User: What is the target, and where does the binder sit on it?

Advisor: The target is a phosphate ABC transporter permease from Gammaproteobacteria, possibly just one domain. The binder, an antibody Fv, is modelled against its helices and neighbouring loops and strands. All structures and outcomes here are computed rather than measured, with each effect judged by comparing predicted interfaces.

User: These are the sequences, numbered sequentially along each chain.

Target: MIRIEKELTIINKLGLHARAATELVKLATSFSADILVQKDGKSVSANSVLGLMMLEGSQNKQVKVVCEGDDAEAAMEAIEALFSARFNEDE

Starting antibody: VH: QVQLVQSGAEVKKPGASVKVSCKASGYEFYESALHWVRQAPGQGLEWMGRIVVKADTTKYAPRLQDRVTMTRDTSTSTVYMELSSLRSEDTAVYYCARLIGKKPAYWGQGTTVTVSS VL: DVVMTQSPLSLPVTLGQPASISCKSSQSLLFSNGKFSLNWFQQRPGQSPRRLIYEVSNRDSGVPDRFSGSGSGTDFTLKISRVEAEDVGVYYCMQMFTYPITFGQGTRLEIK

This is the structural model for those sequences.
């Protein structure tokens, strides 16, 4: 509960490109928790569009999302929903 | 500007249910969670639960979890709190609120629910 | 449940003088990242509550700098450096380190 980690799969066709990364940043920054996204030994803050894009998260790749803080559980629930919804992309 | 506008006051008999609405505007509805907090006359604040709008997922206070249901309607930017099997002890002002987040917190105007025979 | 205990429960203050409100939690509110789950709310007479402070000491937007928070572990303090007439109301501390979220009993600040 205090610190929550989950592996999430990128399922949208274009992956963590600029628009998808922007959606994640907007959602993540609405929470108080510190949110990190990790892939291939890299760890970036979910408050940086450029940082997220540098992870090179393509379709079917996994990232580890780490949330810690007052609303970490709520933040993780919201982020999971965004991933499952393909970052609000049709494909 | 952010607003949380709640439905009007309700008078109920013991054993009935009440459903309070909270319409959000001025921000992205799916961002963050909405909480419900109540305040009995002359008393402090009691957290009832919250809904994560994006996920449509809820967490309830254990003392209320068998009587409270929270839902949302994304087409009207509205969340609902329903409390069943009402007792006189449920007489309170019920608030919806954005309590947590890096953005300023906002509270609805409150909805008075009176439970009397 | 985490019990939040405020003192004093009633706080009469002379206008322009400082005020101090204590909040103690029944367990540590420390996250592993070094931050504490301690928030302060103000409820003016007849109004909805509003958040003043989050994570012990960060003022919310629009909150005057005469409000400050401090503390660690289980002991936290809200201070008002110079009380103004608009500060009359009830002040609550709140934790969300673990569910259920819990509030202190409230401290009623009045001008004497």
């Amino acid at each position: 509960m205090i610190r929550i980690e989950k592996e999430l799969t990128i399922i949208n066709k274009l992956g963590l490109h600029a628009r998808a990364a922007t959606e994640l940043v907007k959602l993540a920054t609405s929470f108080s928790a510190d949110i990190l996204v990790q892939k291939d030994g890299k760890s970036v803050s979910a408050n940086s569009v450029l940082g997220l894009m540098m992870l090179e998260g393509s379709q079917n790749k996994q990232v580890k999302v780490v949330c810690e803080g007052d609303d970490a559980e709520a933040a993780m629930e919201a982020i999971e929903a965004l991933f499952s919804a393909r970052f609000n992309e049709d494909e | 500007q952010v607003q949380l506008v709640q439905s009007g006051a309700e008078v109920k008999k013991p054993g009935a249910s009440v459903k309070v609405s909270c319409k959000a505007s001025g921000y992205e509805f799916y961002e963050s969670a909405l909480h419900w907090v109540r305040q009995a006359p002359g008393q402090g604040l009691e957290w009832m639960g919250r809904i994560v709008v994006k996920a449509d997922t809820t967490k309830y206070a254990p003392r209320l979890q068998d009587r409270v249901t929270m839902t949302r309607d994304t087409s009207t930017s509205t969340v609902y709190m329903e409390l069943s099997s009402l007792r006189s002890e449920d007489t309170a002002v019920y608030y919806c609120a954005r309590l947590i987040g890096k953005k300023p917190a906002y509270w609805g105007q409150g909805t008075t629910v009176t439970v009397s025979s | 449940d985490v019990v939040m205990t405020q003192s004093p429960l009633s706080l009469p203050v002379t206008l322009g003088q400082p005020a101090s409100i204590s909040c103690k939690s029944s367990q540590s509110l420390l996250f592993s990242n070094g931050k504490f789950s301690l928030n302060w709310f103000q409820q003016r007479p007849g109004q909805s509550p509003r958040r003043l402070i989050y994570e012990v000491s960060n003022r919310d937007s629009g909150v005057p700098d005469r409000f400050s928070g401090s503390g660690s572990g289980t002991d936290f303090t809200l201070k008002i450096s110079r009380v103004e007439a608009e500060d009359v109301g009830v002040y609550y501390c709140m934790q969300m380190f673990t569910y259920p979220i819990t509030f202190g009993q409230g401290t009623r600040l009045e001008i004497k």

What does heavy-chain G101Q, in CDR-H3, do?

Advisor: Predicted affinity decreases sharply from the start. Glycine makes a backbone hydrogen bond to target S32, while the mutant cannot be placed reliably. Glutamine may be too long for this spot.

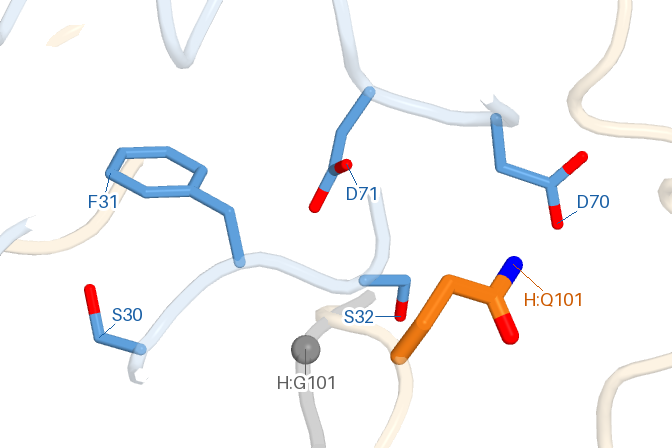
Heavy-chain G101Q laid onto the earlier pose, with the old residue gray, the new orange, and target S30, S32 and D70 blue. Here and below, any dashes link polar atoms that lie close in one sampled model; the discussion ignores those that don't recur across predictions.

User: And heavy-chain I100L, next door?

Advisor: Predicted affinity is essentially unchanged, so isoleucine stays. It rests against target D71, whereas leucine only grazes S30, S32 and D71. That particular packing seems dispensable when a similar hydrophobic residue stands in.

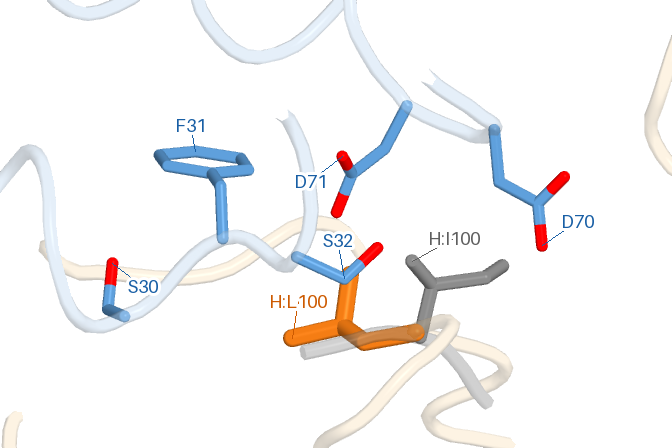
Heavy-chain I100L with target S30, S32 and D71.

User: What about heavy-chain R50G, in CDR-H2?

Advisor: It brings a large decrease in predicted affinity. Arginine forms a salt bridge with target E77, which glycine cannot replace, and no dependable binding arrangement emerges. The charge pair probably anchors the loop.

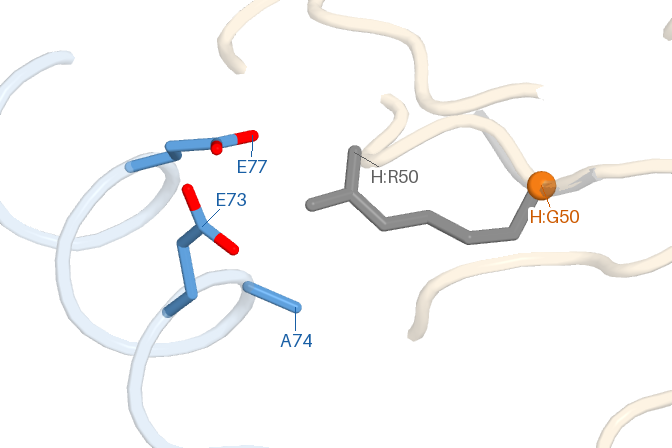
Heavy-chain R50G laid onto the earlier pose, with target E73, A74 and E77.

User: How does heavy-chain A55F, in the same loop, fare?

Advisor: Predicted affinity decreases steeply. Alanine lies against target E77, and the mutant's placement is uncertain. A phenyl ring may not fit so close to the helix.

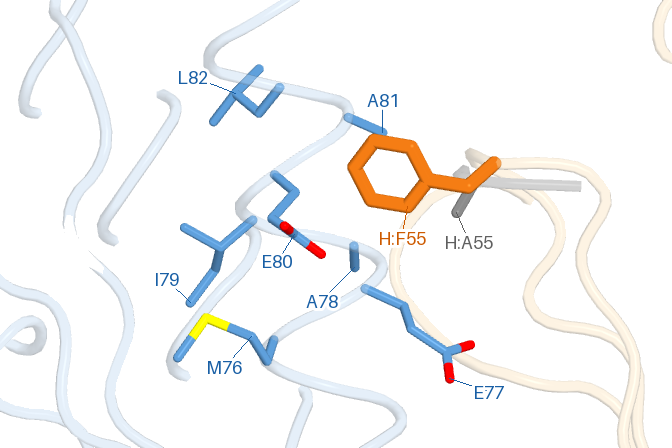
Heavy-chain A55F overlaid on the earlier pose, near target E77, E80 and A81.

User: And heavy-chain A55R?

Advisor: Again, predicted affinity decreases greatly. Arginine could in principle pair with target E77, which alanine touches, but no convincing complex appears. Size seems to matter more than complementary charge here.

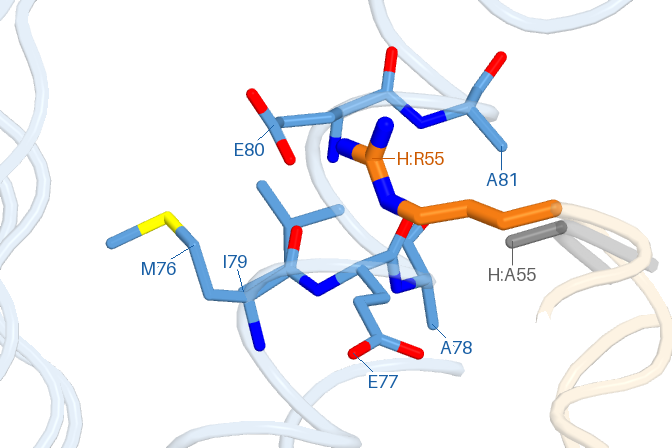
Heavy-chain A55R overlaid on the earlier pose, near target E77, E80 and A81.

User: What happens with heavy-chain Y30P, in CDR-H1?

Advisor: The mutant shows a large decrease in predicted affinity. Tyrosine only brushes target L27, so lost contact hardly explains it. Proline may distort the loop's backbone, though there is no trustworthy pose to confirm that.

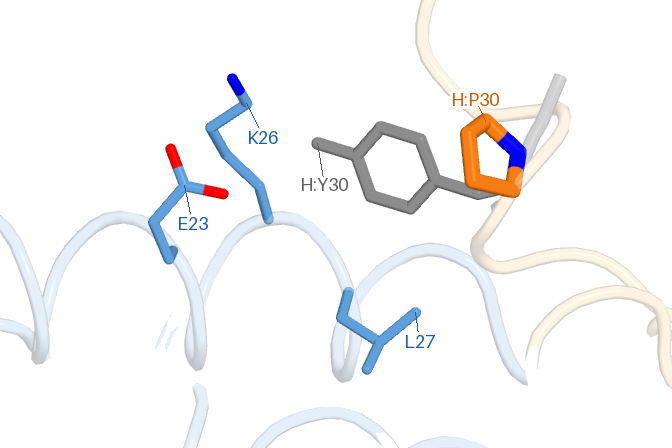
Heavy-chain Y30P laid onto the earlier pose, with target E23, K26 and L27.

User: What does heavy-chain I100E do?

Advisor: Predicted affinity decreases, leaving the start as the best design so far. The antibody sits differently, and isoleucine's contact with target D71 gives way to a faint touch on M1. Repulsion from target D70 and D71 is plausible, since neutral leucine is tolerated.

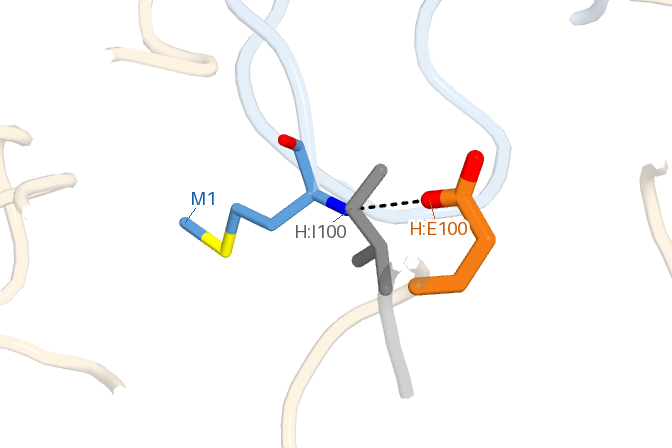
Heavy-chain I100E with target M1, the old binder laid onto the new pose.

User: And heavy-chain E31Y, in CDR-H1?

Advisor: Predicted affinity increases, making this the best design so far. Glutamate merely skims target K26, L27 and S30. Tyrosine packs against K26, L27 and L82 and hydrogen-bonds to E23 and N88, so a ring with a polar tip appears to suit this mixed surface. Elsewhere, heavy-chain R50 gains contact with target A74, while heavy-chain K54 loses contact with target A78.

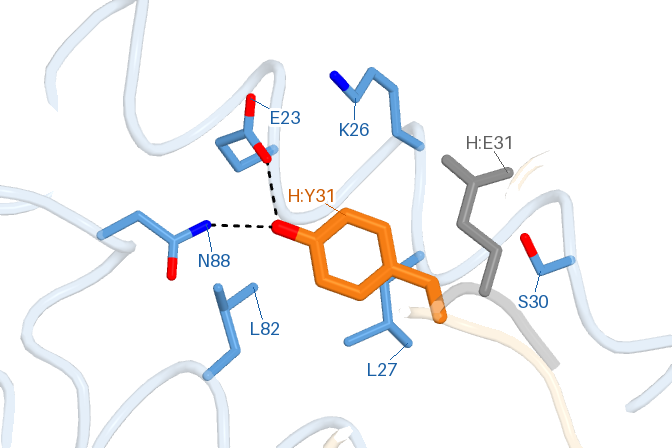
Heavy-chain E31Y with target E23, K26, L27, L82 and N88.

User: What about light-chain K35Y, in CDR-L1?

Advisor: Predicted affinity holds level with the E31Y design, and lysine stays. Its salt bridge to target D34 disappears, and tyrosine finds no lasting partner. Light-chain N33 also loses its hydrogen bond to target D34, and light-chain F31 its packing against target E68. These contacts apparently contribute little.

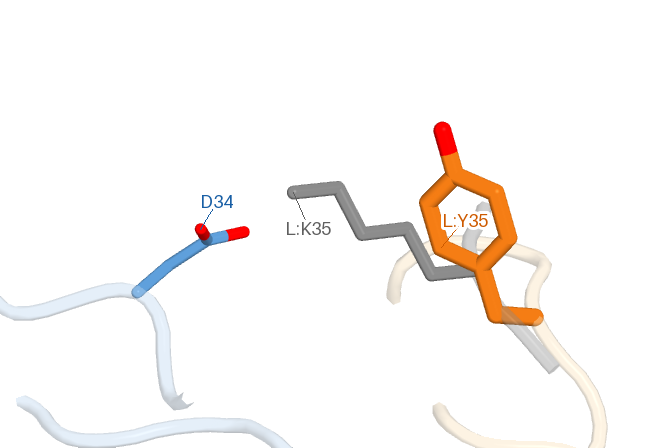
Light-chain K35Y with target D34.

User: How does heavy-chain A55Y fare?

Advisor: There is a steep decrease in predicted affinity. Alanine fits against target E77, but with tyrosine the complex cannot be modelled with confidence. As with phenylalanine and arginine, crowding is the likely cause.

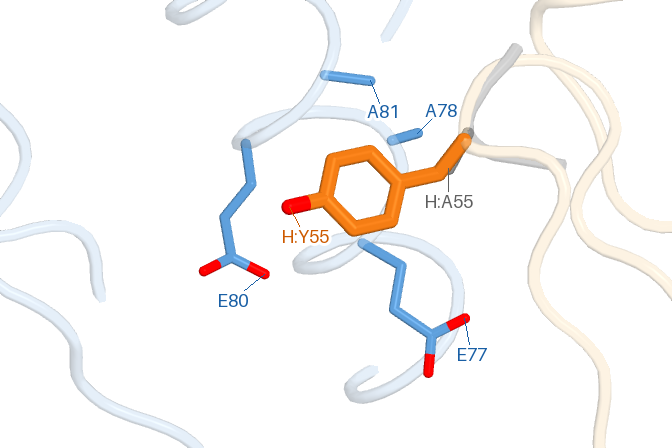
Heavy-chain A55Y overlaid on the earlier pose, near target E77, E80 and A81.

User: What happens with heavy-chain G101N?

Advisor: Predicted affinity increases, and the mutation joins E31Y in the best design so far. In the E31Y design, glycine only grazes target S30, F31, S32 and D71. Asparagine packs against S32, makes a backbone hydrogen bond to it and hydrogen-bonds to D70. Heavy-chain I100 gains packing against target S30, while heavy-chain V52 loses it against target E77. The shorter amide may fit where glutamine does not, although the glutamine mutant also lacks E31Y.

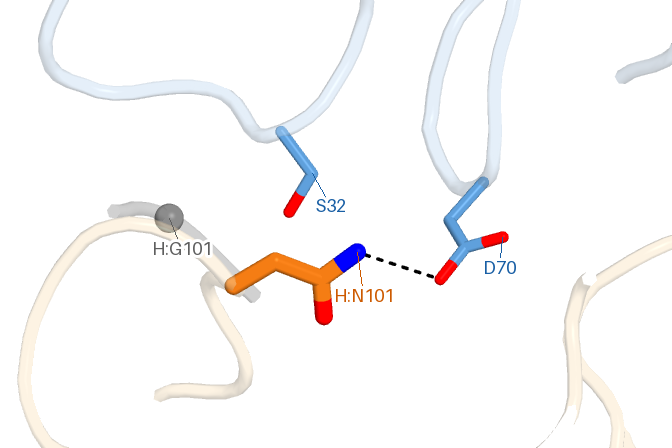
Heavy-chain G101N with target S32 and D70, the old binder laid onto the new pose.

User: And heavy-chain N101D?

Advisor: This decreases predicted affinity, so asparagine stays. Aspartate keeps the contacts with target S32 but replaces the hydrogen bond to D70 with a nearby like charge. The side chains have similar shapes, which points to repulsion. Light-chain Y99 also loses contact with target M1.

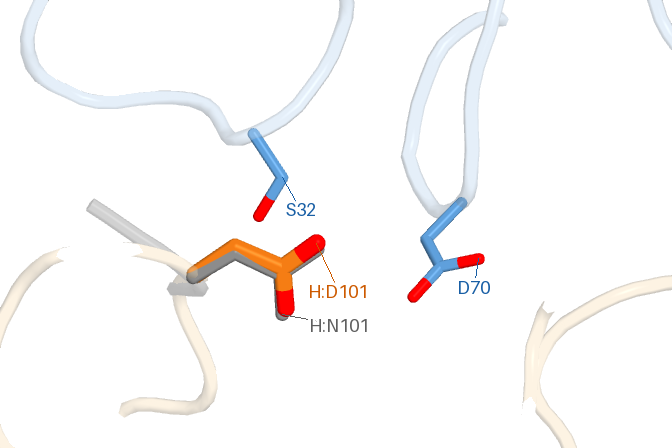
Heavy-chain N101D with target S32 and D70.

User: What does light-chain F97Y, in CDR-L3, do?

Advisor: Predicted affinity stays about the same, and phenylalanine is retained. It touches target I2, whereas tyrosine lies against M1 and hydrogen-bonds to its backbone. The exchange looks roughly even.

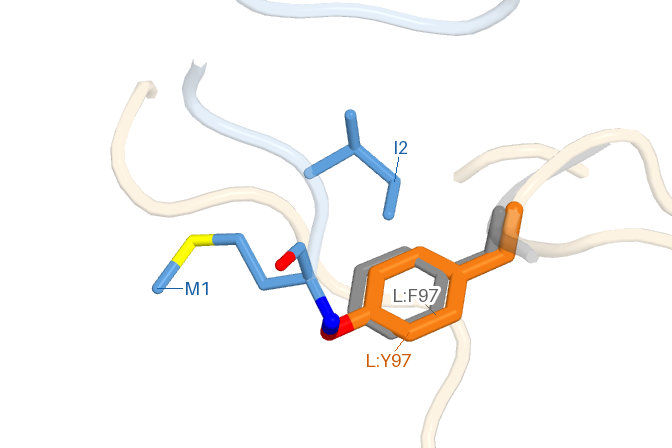
Light-chain F97Y with target M1 and I2.

User: What about light-chain Y99V, in that loop too?

Advisor: No clear change in predicted affinity follows, so tyrosine remains. Its ring contacts target M1 and E73, while the smaller valine reaches nothing consistently. That packing seems to carry little weight.

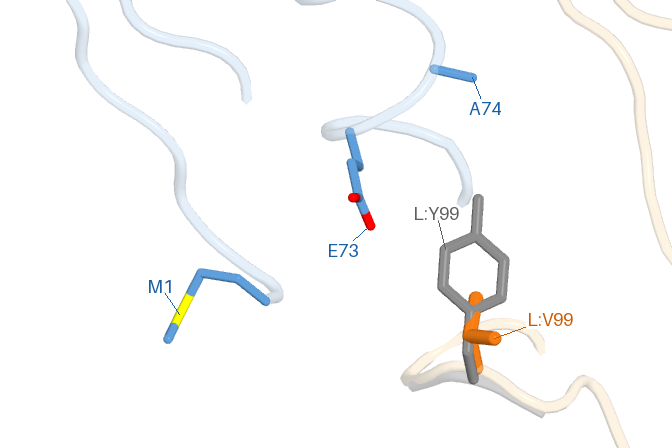
Light-chain Y99V with target M1, E73 and A74.

User: How does heavy-chain K54I, in CDR-H2, fare?

Advisor: It increases predicted affinity and is carried into the best design so far. Lysine touches target A81 and hydrogen-bonds to N88. Isoleucine gives up that bond and settles against A78, A81 and L82. A branched hydrocarbon probably matches this nonpolar helix face better than a flexible, charged side chain.

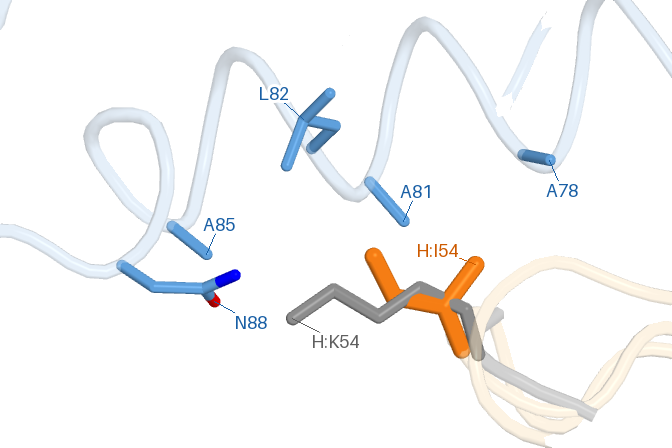
Heavy-chain K54I with target A78, A81, L82 and N88.

User: And light-chain F31L, in CDR-L1?

Advisor: Predicted affinity is about level, so the mutation is not kept. Leucine preserves phenylalanine's contacts with target G69 and D70 but not E68. Light-chain S32 and N33 lose backbone hydrogen bonds to target E68, while light-chain S32 and F97 gain contact with target M1, perhaps compensating.

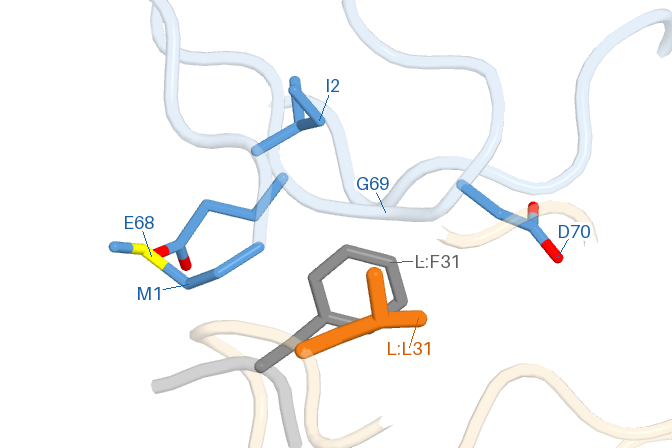
Light-chain F31L with target M1, E68, G69 and D70.

User: Which design is best overall?

Advisor: The one combining heavy-chain E31Y, K54I and G101N with the original light chain. Its predicted affinity is far above the start's, and its interface is modelled with confidence.

Its sequence is: VH: QVQLVQSGAEVKKPGASVKVSCKASGYEFYYSALHWVRQAPGQGLEWMGRIVVIADTTKYAPRLQDRVTMTRDTSTSTVYMELSSLRSEDTAVYYCARLINKKPAYWGQGTTVTVSS VL: DVVMTQSPLSLPVTLGQPASISCKSSQSLLFSNGKFSLNWFQQRPGQSPRRLIYEVSNRDSGVPDRFSGSGSGTDFTLKISRVEAEDVGVYYCMQMFTYPITFGQGTRLEIK

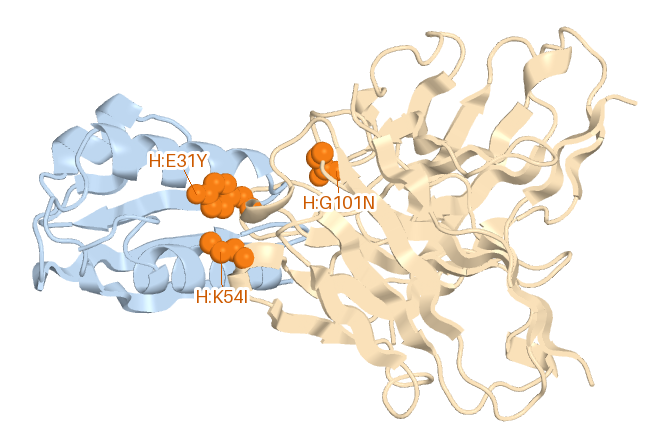
The whole final complex, with the target pale blue, the binder pale orange and side chains that differ from the start as orange spheres.

User: What does this target want from a binder?

Advisor: Along the target's helices, the predictions favor a hydrogen-bonding aromatic at heavy-chain 31, reaching target E23, L27 and N88, and a branched hydrophobic residue at heavy-chain 54, against target A78, A81 and L82. Near target E77, they favor arginine at heavy-chain 50 and a small side chain at heavy-chain 55. By target S32 and D70, they favor a short, neutral amide at heavy-chain 101, with a hydrophobic neighbour at 100.

The tested light-chain positions are more forgiving, with no clear predicted gain or loss. On the heavy chain, the predictions argue against proline at 30, glycine at 50, bulk at 55, glutamine at 101, and negative charge at 100 or 101, beside the target's acidic D70 and D71.